# Designing a minibinder against a DUF2000 domain-containing protein

A leucine in a loop, just beyond a pair of lysines and between two phenylalanines, is the landmark of this site on a bacterial DUF2000 domain-containing protein. Strands and helices nearby supplied further hydrophobic and polar side chains.

Target sequence: MNNYTDNDCKFVAVLNKKIELPKLLNALGHISAGLISLVKDVSDVQFLVYKDGTGTEHPAISKFPFIVLKADNGNQIRTARNAAIAEGIVYNDFVDTMIGTSAENQLSQTINKQENELEYYAIVFFGHADKLNAITKKFSLFNVPSNPNGVNTTGKLMFH

Starting binder, 63 residues: SSVEPYMEHPPALRDHLRARLARLLELRATGSTDPDDPDQDIDEAIAETRAELQEVLEVLAAQ

Backbone model:
Amino acid sequence: MNNYTDNDCKFVAVLNKKIELPKLLNALGHISAGLISLVKDVSDVQFLVYKDGTGTEHPAISKFPFIVLKADNGNQIRTARNAAIAEGIVYNDFVDTMIGTSAENQLSQTINKQENELEYYAIVFFGHADKLNAITKKFSLFNVPSNPNGVNTTGKLMFH
Amino acid sequence: SSVEPYMEHPPALRDHLRARLARLLELRATGSTDPDDPDQDIDEAIAETRAELQEVLEVLAAQ
């Protein structure tokens, strides 16, 4: 047990519920890895090395929570991205043109679209919890797709 | 005692869900909608958010 405060930092990811889960997982991995390169001072992330009972070191997990949220559509993610830009919050995003067999194809497809033509799959932020709450409060918790009236096998992931 | 940094989700989830609930209640009180989701069922979203928050608060109370 410990006292977590609202002023601590956190990661927040927002995933577009219209996109199939395997693509969202891939997107989340990419934008999270890229986000670390975009943080001005990586020591602010406070990565920990965990040592287990046999003495093996498990290299790096941040001490701060990582919250995964759900957007109903890509425009909600675009709006949060614009808010992050205005507030100077570090972010990284994944859009539809970043899917393909090579980075060269992805770059070509991306330059051929205007920003308003892009479909946002995911975004991730890192920063102070209160500041992030302000720009992400419209998003619900991420869940796996389920029957609207049913109970899925995990129980914890069923949302009505 | 030790701290499990990435296992400390309940307080962060509580804070997020409180902020989300407050926003939804304001939308309902003013008859407003989210411009990016004008078809959102506000009452359904409130009920869902209250249920999620209650779940998190129960976890916190057990700690």

All structures were models, and effects on binding were computed from them rather than measured. The starting binder had no reliably predicted placement on the target. Each round altered the best design so far and was compared with it.

## Round 1: P5Y

P5Y left predicted binding about the same and was not kept. Exchanging a rigid loop proline for an aromatic side chain still gave the binder no settled position.

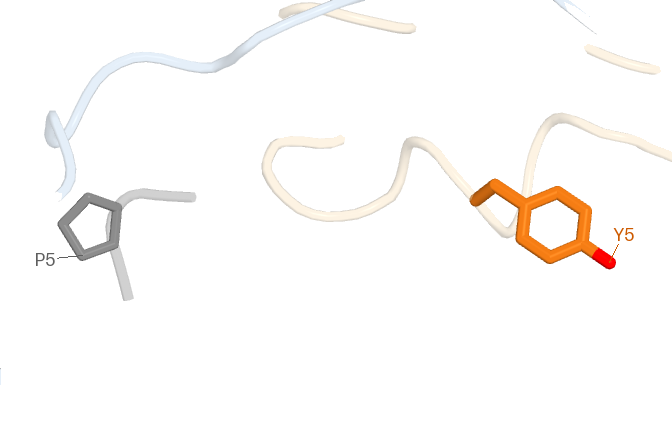
P5Y, with the old binder overlaid on the new pose and no target residue close enough to draw; close-ups show old side chains in gray, new ones in orange and target residues in blue. These views use one predicted model apiece and draw its polar contacts as dashes; the text goes by what most predictions agree on, which may be fewer bonds.

## Round 2: A12R

A12R was disfavored by the calculation and dropped. With either alanine or the long, charged arginine in helix 1, the binder's placement was uncertain, so contacts could not explain the decline.

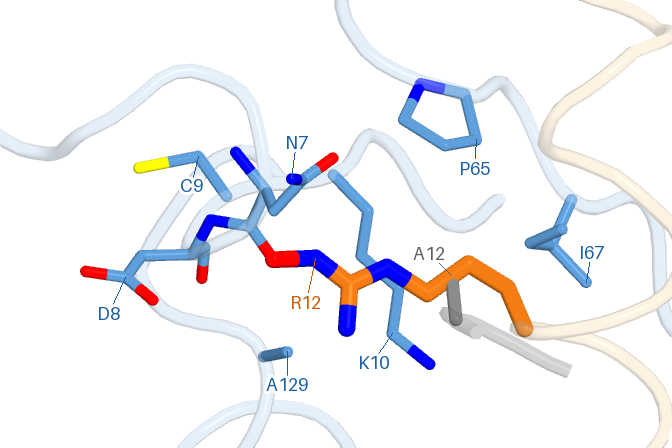
A12R, with target residues including K10, P65 and I67.

## Round 3: H16Y/R23W

H16Y/R23W was predicted to improve binding greatly and became the best design so far. A well-defined interface appeared along helix 1. The binder's Y16 rested against target L69 and L141 and hydrogen-bonded to the backbone of F139, while its W23 lay against target K137 and K138.

Tyrosine suits a hydrophobic patch edged by exposed backbone, offering both a ring and a hydroxyl. Tryptophan can cover the hydrocarbon stems of lysines, whose charge might have repelled the old arginine. Since the changes came together, neither earned sole credit.

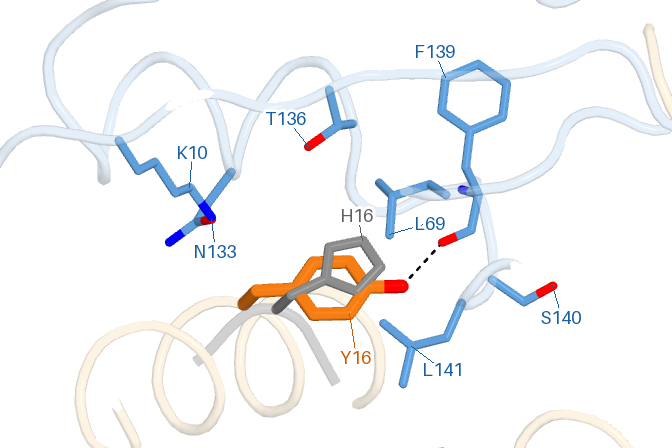
H16Y, with target residues including L69, F139 and L141.

## Round 4: R50E

R50E made no appreciable difference in the prediction and was set aside. Neither residue at this helix 2 position held a consistent target contact, which may explain why reversing the charge mattered so little. Nearby, binder E52 gained contact with target L141.

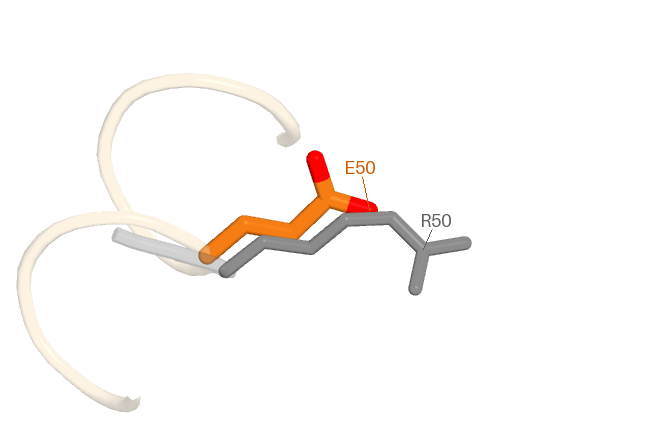
R50E, with no target residue near enough to be drawn.

## Round 5: R20Q

Predicted affinity decreased sharply with R20Q, which was rejected. In helix 1, R20 had hydrogen-bonded to the backbone of target K137 and K138 and leaned against K137 and S140. With glutamine, the binder lost its defined placement. Arginine's reach and multiple hydrogen-bond donors probably let it grip this loop's backbone, despite the neighboring positive charges.

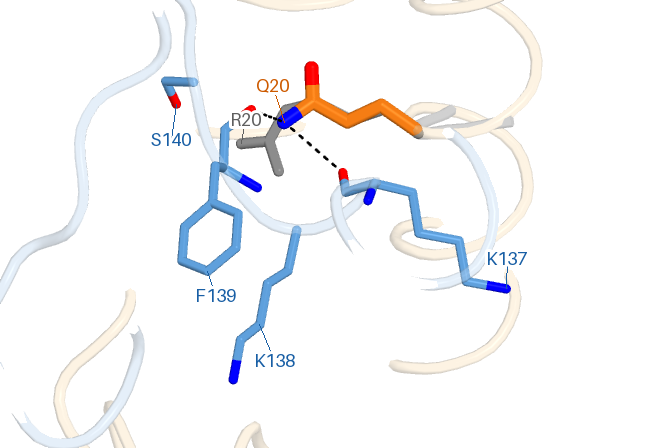
R20Q beside target K137, K138, F139 and S140.

## Round 6: L13M/Y16S

L13M/Y16S scored far below the best design so far and was discarded. In helix 1, L13 had touched target L141, and Y16 had engaged L69, L141 and the F139 backbone. Afterward, no dependable binding arrangement remained. Serine keeps a hydroxyl but lacks tyrosine's reach and ring, a plausible cause, although the methionine may have contributed.

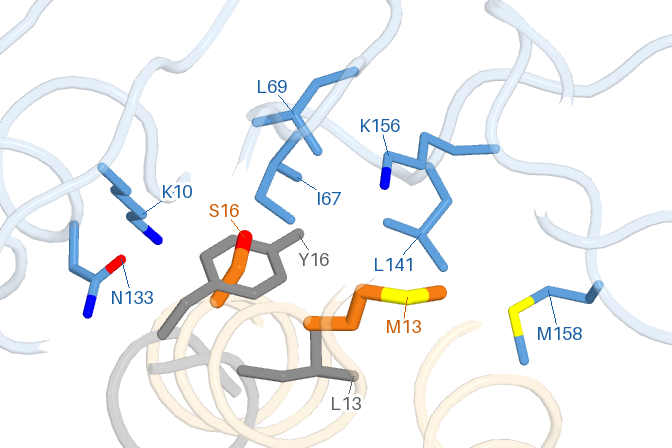
L13M/Y16S, with target residues including I67, L69 and L141.

## Round 7: Y16H/R20G

Y16H/R20G was predicted to impair binding severely and was not retained. The hold of binder Y16 and R20 on the target's K137–L141 loop gave way to an uncertain placement. Histidine is shorter and more polar than tyrosine, while glycine lacks a side chain and tends to destabilize helices. Given round 5, losing R20 could have been enough by itself.

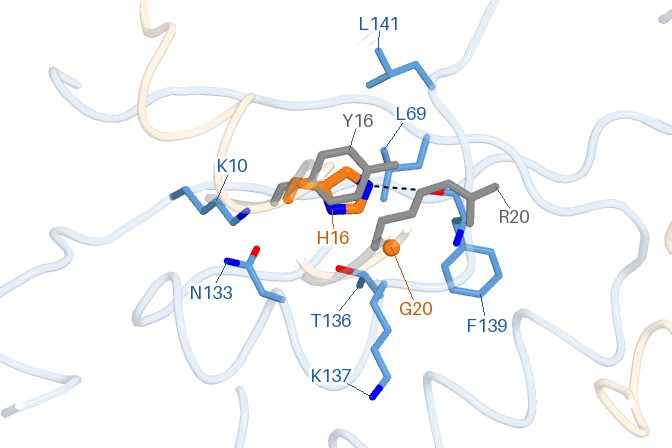
Y16H/R20G, with target residues including L69, K137, F139 and L141.

## Round 8: H9Q/D34K

H9Q/D34K came out behind in the prediction, so both loop changes were dropped. Binder H9 had contacted target N7 and P65; glutamine kept P65 and added a hydrogen bond to the K63 backbone. Binder D34 had formed a salt bridge with target K138, which the new lysine only grazed. Replacing opposite charges with like ones was a likely, though not isolated, cost.

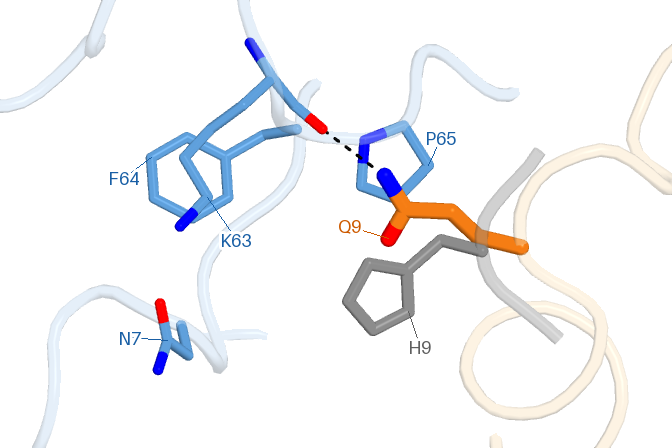
H9Q, with target N7, K63, F64 and P65.

## Round 9: D37N

Predicted affinity increased with D37N, giving a new best design so far. The binder's loop aspartate had sat close to the similarly negative target D72. Asparagine hydrogen-bonded to D72 and fitted against both D72 and Q76. An amide of nearly the same size apparently turned repulsion into attraction. Along the same loop, binder D34 gained a hydrogen bond to target Q76, and binder D36 met target N75.

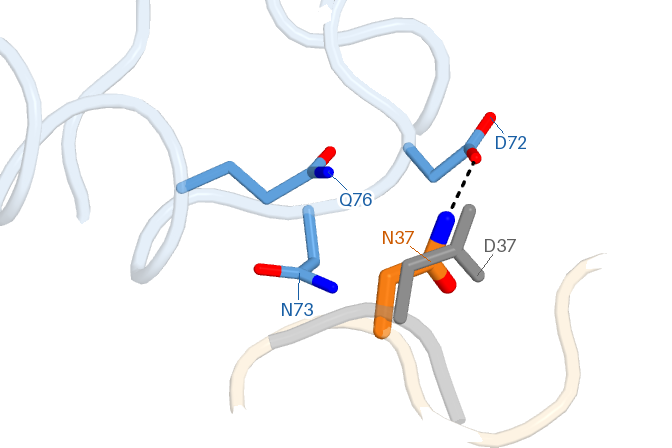
D37N beside target D72, N73 and Q76.

## Round 10: D34F

D34F was strongly disfavored by the calculation and was rejected. The loop aspartate's hydrogen bond to target Q76 vanished, and phenylalanine found no lasting partner, suggesting a poor match to this polar patch. The binder also shifted. Its A12 reached target P65, but its Y6 left V68 and L141, and its D36 lost a backbone hydrogen bond to N73.

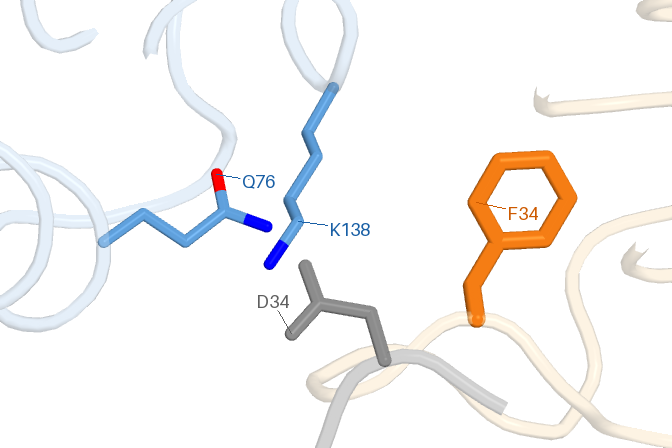
D34F, with target Q76 and K138.

## Round 11: E8D/E52P

E8D/E52P scored below the best design so far and was not kept. Binder E8, in a loop, had rested on target P65, a contact the shorter aspartate did not maintain. In helix 2, E52 had lain against target L141, which proline scarcely reached. Proline may also have distorted the helix, but this round could not separate the two changes.

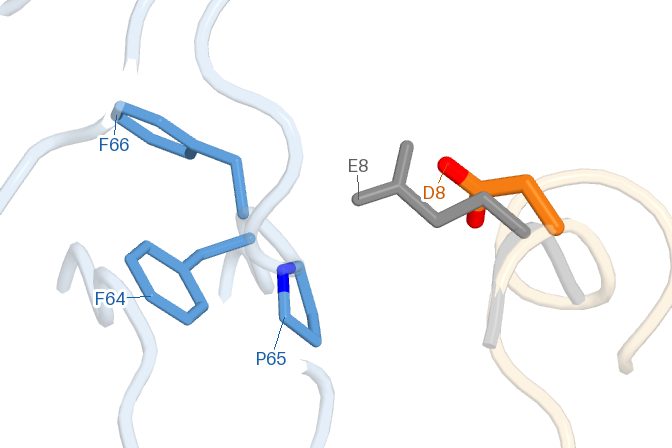
E8D, with target F64, P65 and F66.

## Round 12: Y6M/H9I

Y6M/H9I fell far behind in the prediction and was discarded. Binder Y6 had covered target V68 and L141, whereas methionine made no persistent contact. Binder H9 had touched target P65 and hydrogen-bonded to the K63 backbone; isoleucine instead met target F159 as the binder moved. These two rings may have helped position their loop, though their individual contributions were unresolved.

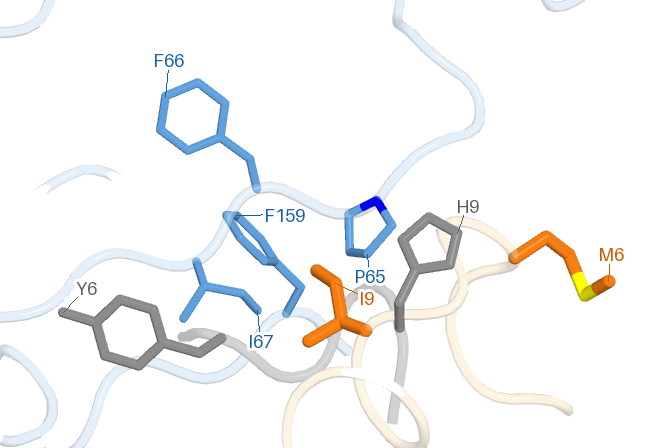
Y6M/H9I, with the old binder overlaid on the new pose, and target P65, F66, I67 and F159.

## Round 13: D15S/D34N

D15S/D34N was predicted to impair binding and was dropped. In helix 1, D15 had only brushed target N133, while serine hydrogen-bonded to it through both side chain and backbone. Binder A12 also gained contact with target P65, and binder R14 formed a salt bridge with target D6.

However, N34 lost the aspartate's hydrogen bond to target Q76 and hardly touched K138. Binder D36 lost target N75 and T79, and binder N37 lost its packing against Q76. Loosening this loop seemingly outweighed the gains.

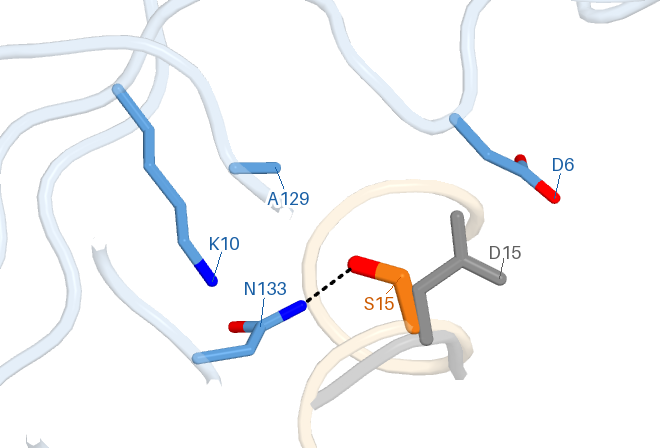
D15S, with target D6, K10, A129 and N133.

## Round 14: E8R/R20L

Predicted affinity decreased steeply with E8R/R20L, which was rejected. Binder position 8 traded contact with target P65 for a hydrogen bond to target Y50. Leucine at position 20 still lay against target K137, K138 and F139, but could not make arginine's hydrogen bonds to their backbone at K137 and K138. The binder shifted, its Y16 leaving target L141 for T136 and K137. Although E8R may have contributed, the result fitted the idea that position 20 needed more than packing.

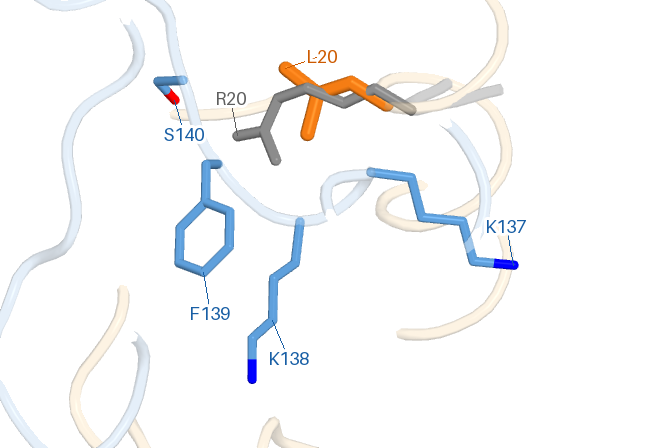
R20L beside target K137, K138, F139 and S140.

## Round 15: E8D/P11R

E8D/P11R came out ahead in the prediction and was carried forward. D8 again gave up glutamate's contact with target P65, and neither proline nor arginine at position 11 in helix 1 engaged the target consistently. Binder Y6 exchanged packing on target V68 for F66. These contacts did not readily explain the gain. Because E8D also appeared in round 11, its partner change probably mattered, perhaps through the binder's own conformation.

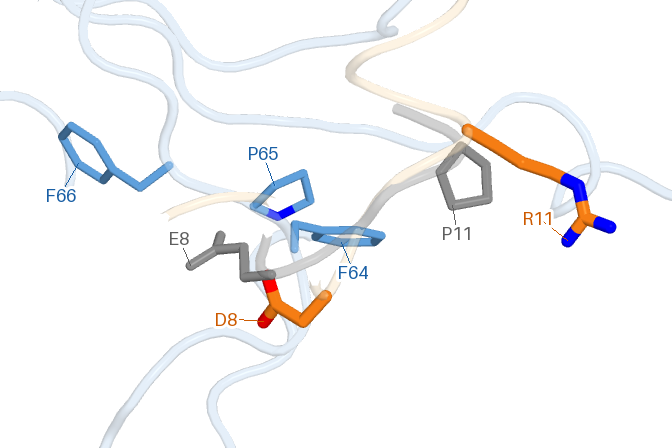
E8D/P11R, with target F64, P65 and F66.

## Round 16: A12P/L13F

A12P/L13F was disfavored by the calculation and was not retained. In helix 1, proline firmed up alanine's slight contact with target P65, and phenylalanine reached target L141 where leucine had skimmed I67. Yet binder S2 and Y16 both lost L141. The larger ring may have crowded them out, or proline may have altered the helix.

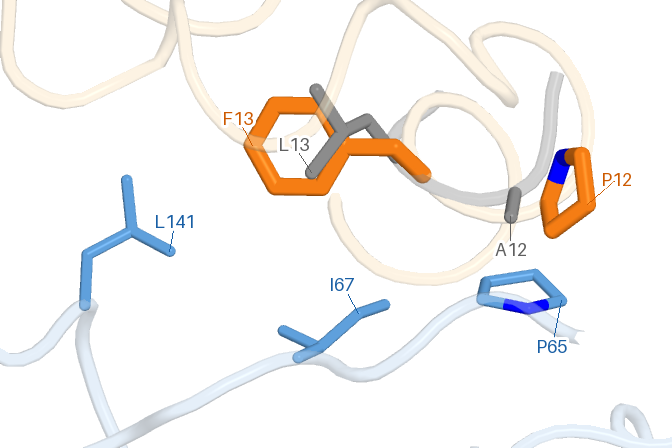
A12P/L13F, with target P65, I67 and L141.

## The final design

The best design overall came from round 15 and carried E8D/P11R/H16Y/R23W/D37N. It scored far above the start, with a confidently modelled interface.

Final sequence: SSVEPYMDHPRALRDYLRARLAWLLELRATGSTDPDNPDQDIDEAIAETRAELQEVLEVLAAQ

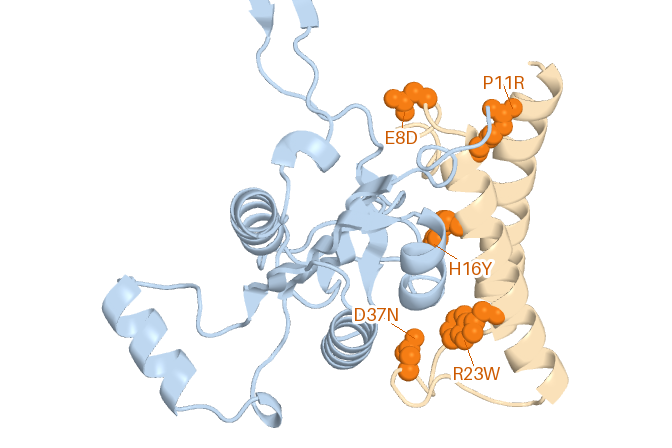
The final complex, with the target in pale blue, the binder in pale orange and side chains that differ from the start as orange spheres.

## What the predictions favored

The predictions favored an interface built around the target's K137–L141 loop. Binder Y16 supplied a ring for L69 and L141 and a hydrogen bond to the F139 backbone, R20 supplied long-reaching donors for the K137 and K138 backbone, and W23 covered those lysines. Binder S2, Y6 and E52 also surrounded L141, while the rings of Y6 and H9 lined the target's F64–V68 stretch.

The other patch called for small polar side chains: binder D34 and D36 paired with target K138 and engaged Q76 and T79 respectively, while neutral N37 suited the acidic D72.

The calculations argued against replacing R20, placing an acid at position 37 or putting a bulky hydrophobe at 34. Paired changes also cautioned against losing the rings at 6, 9 and 16, removing the charge at 34, or introducing helix prolines. New contacts were not enough when these established ones were lost.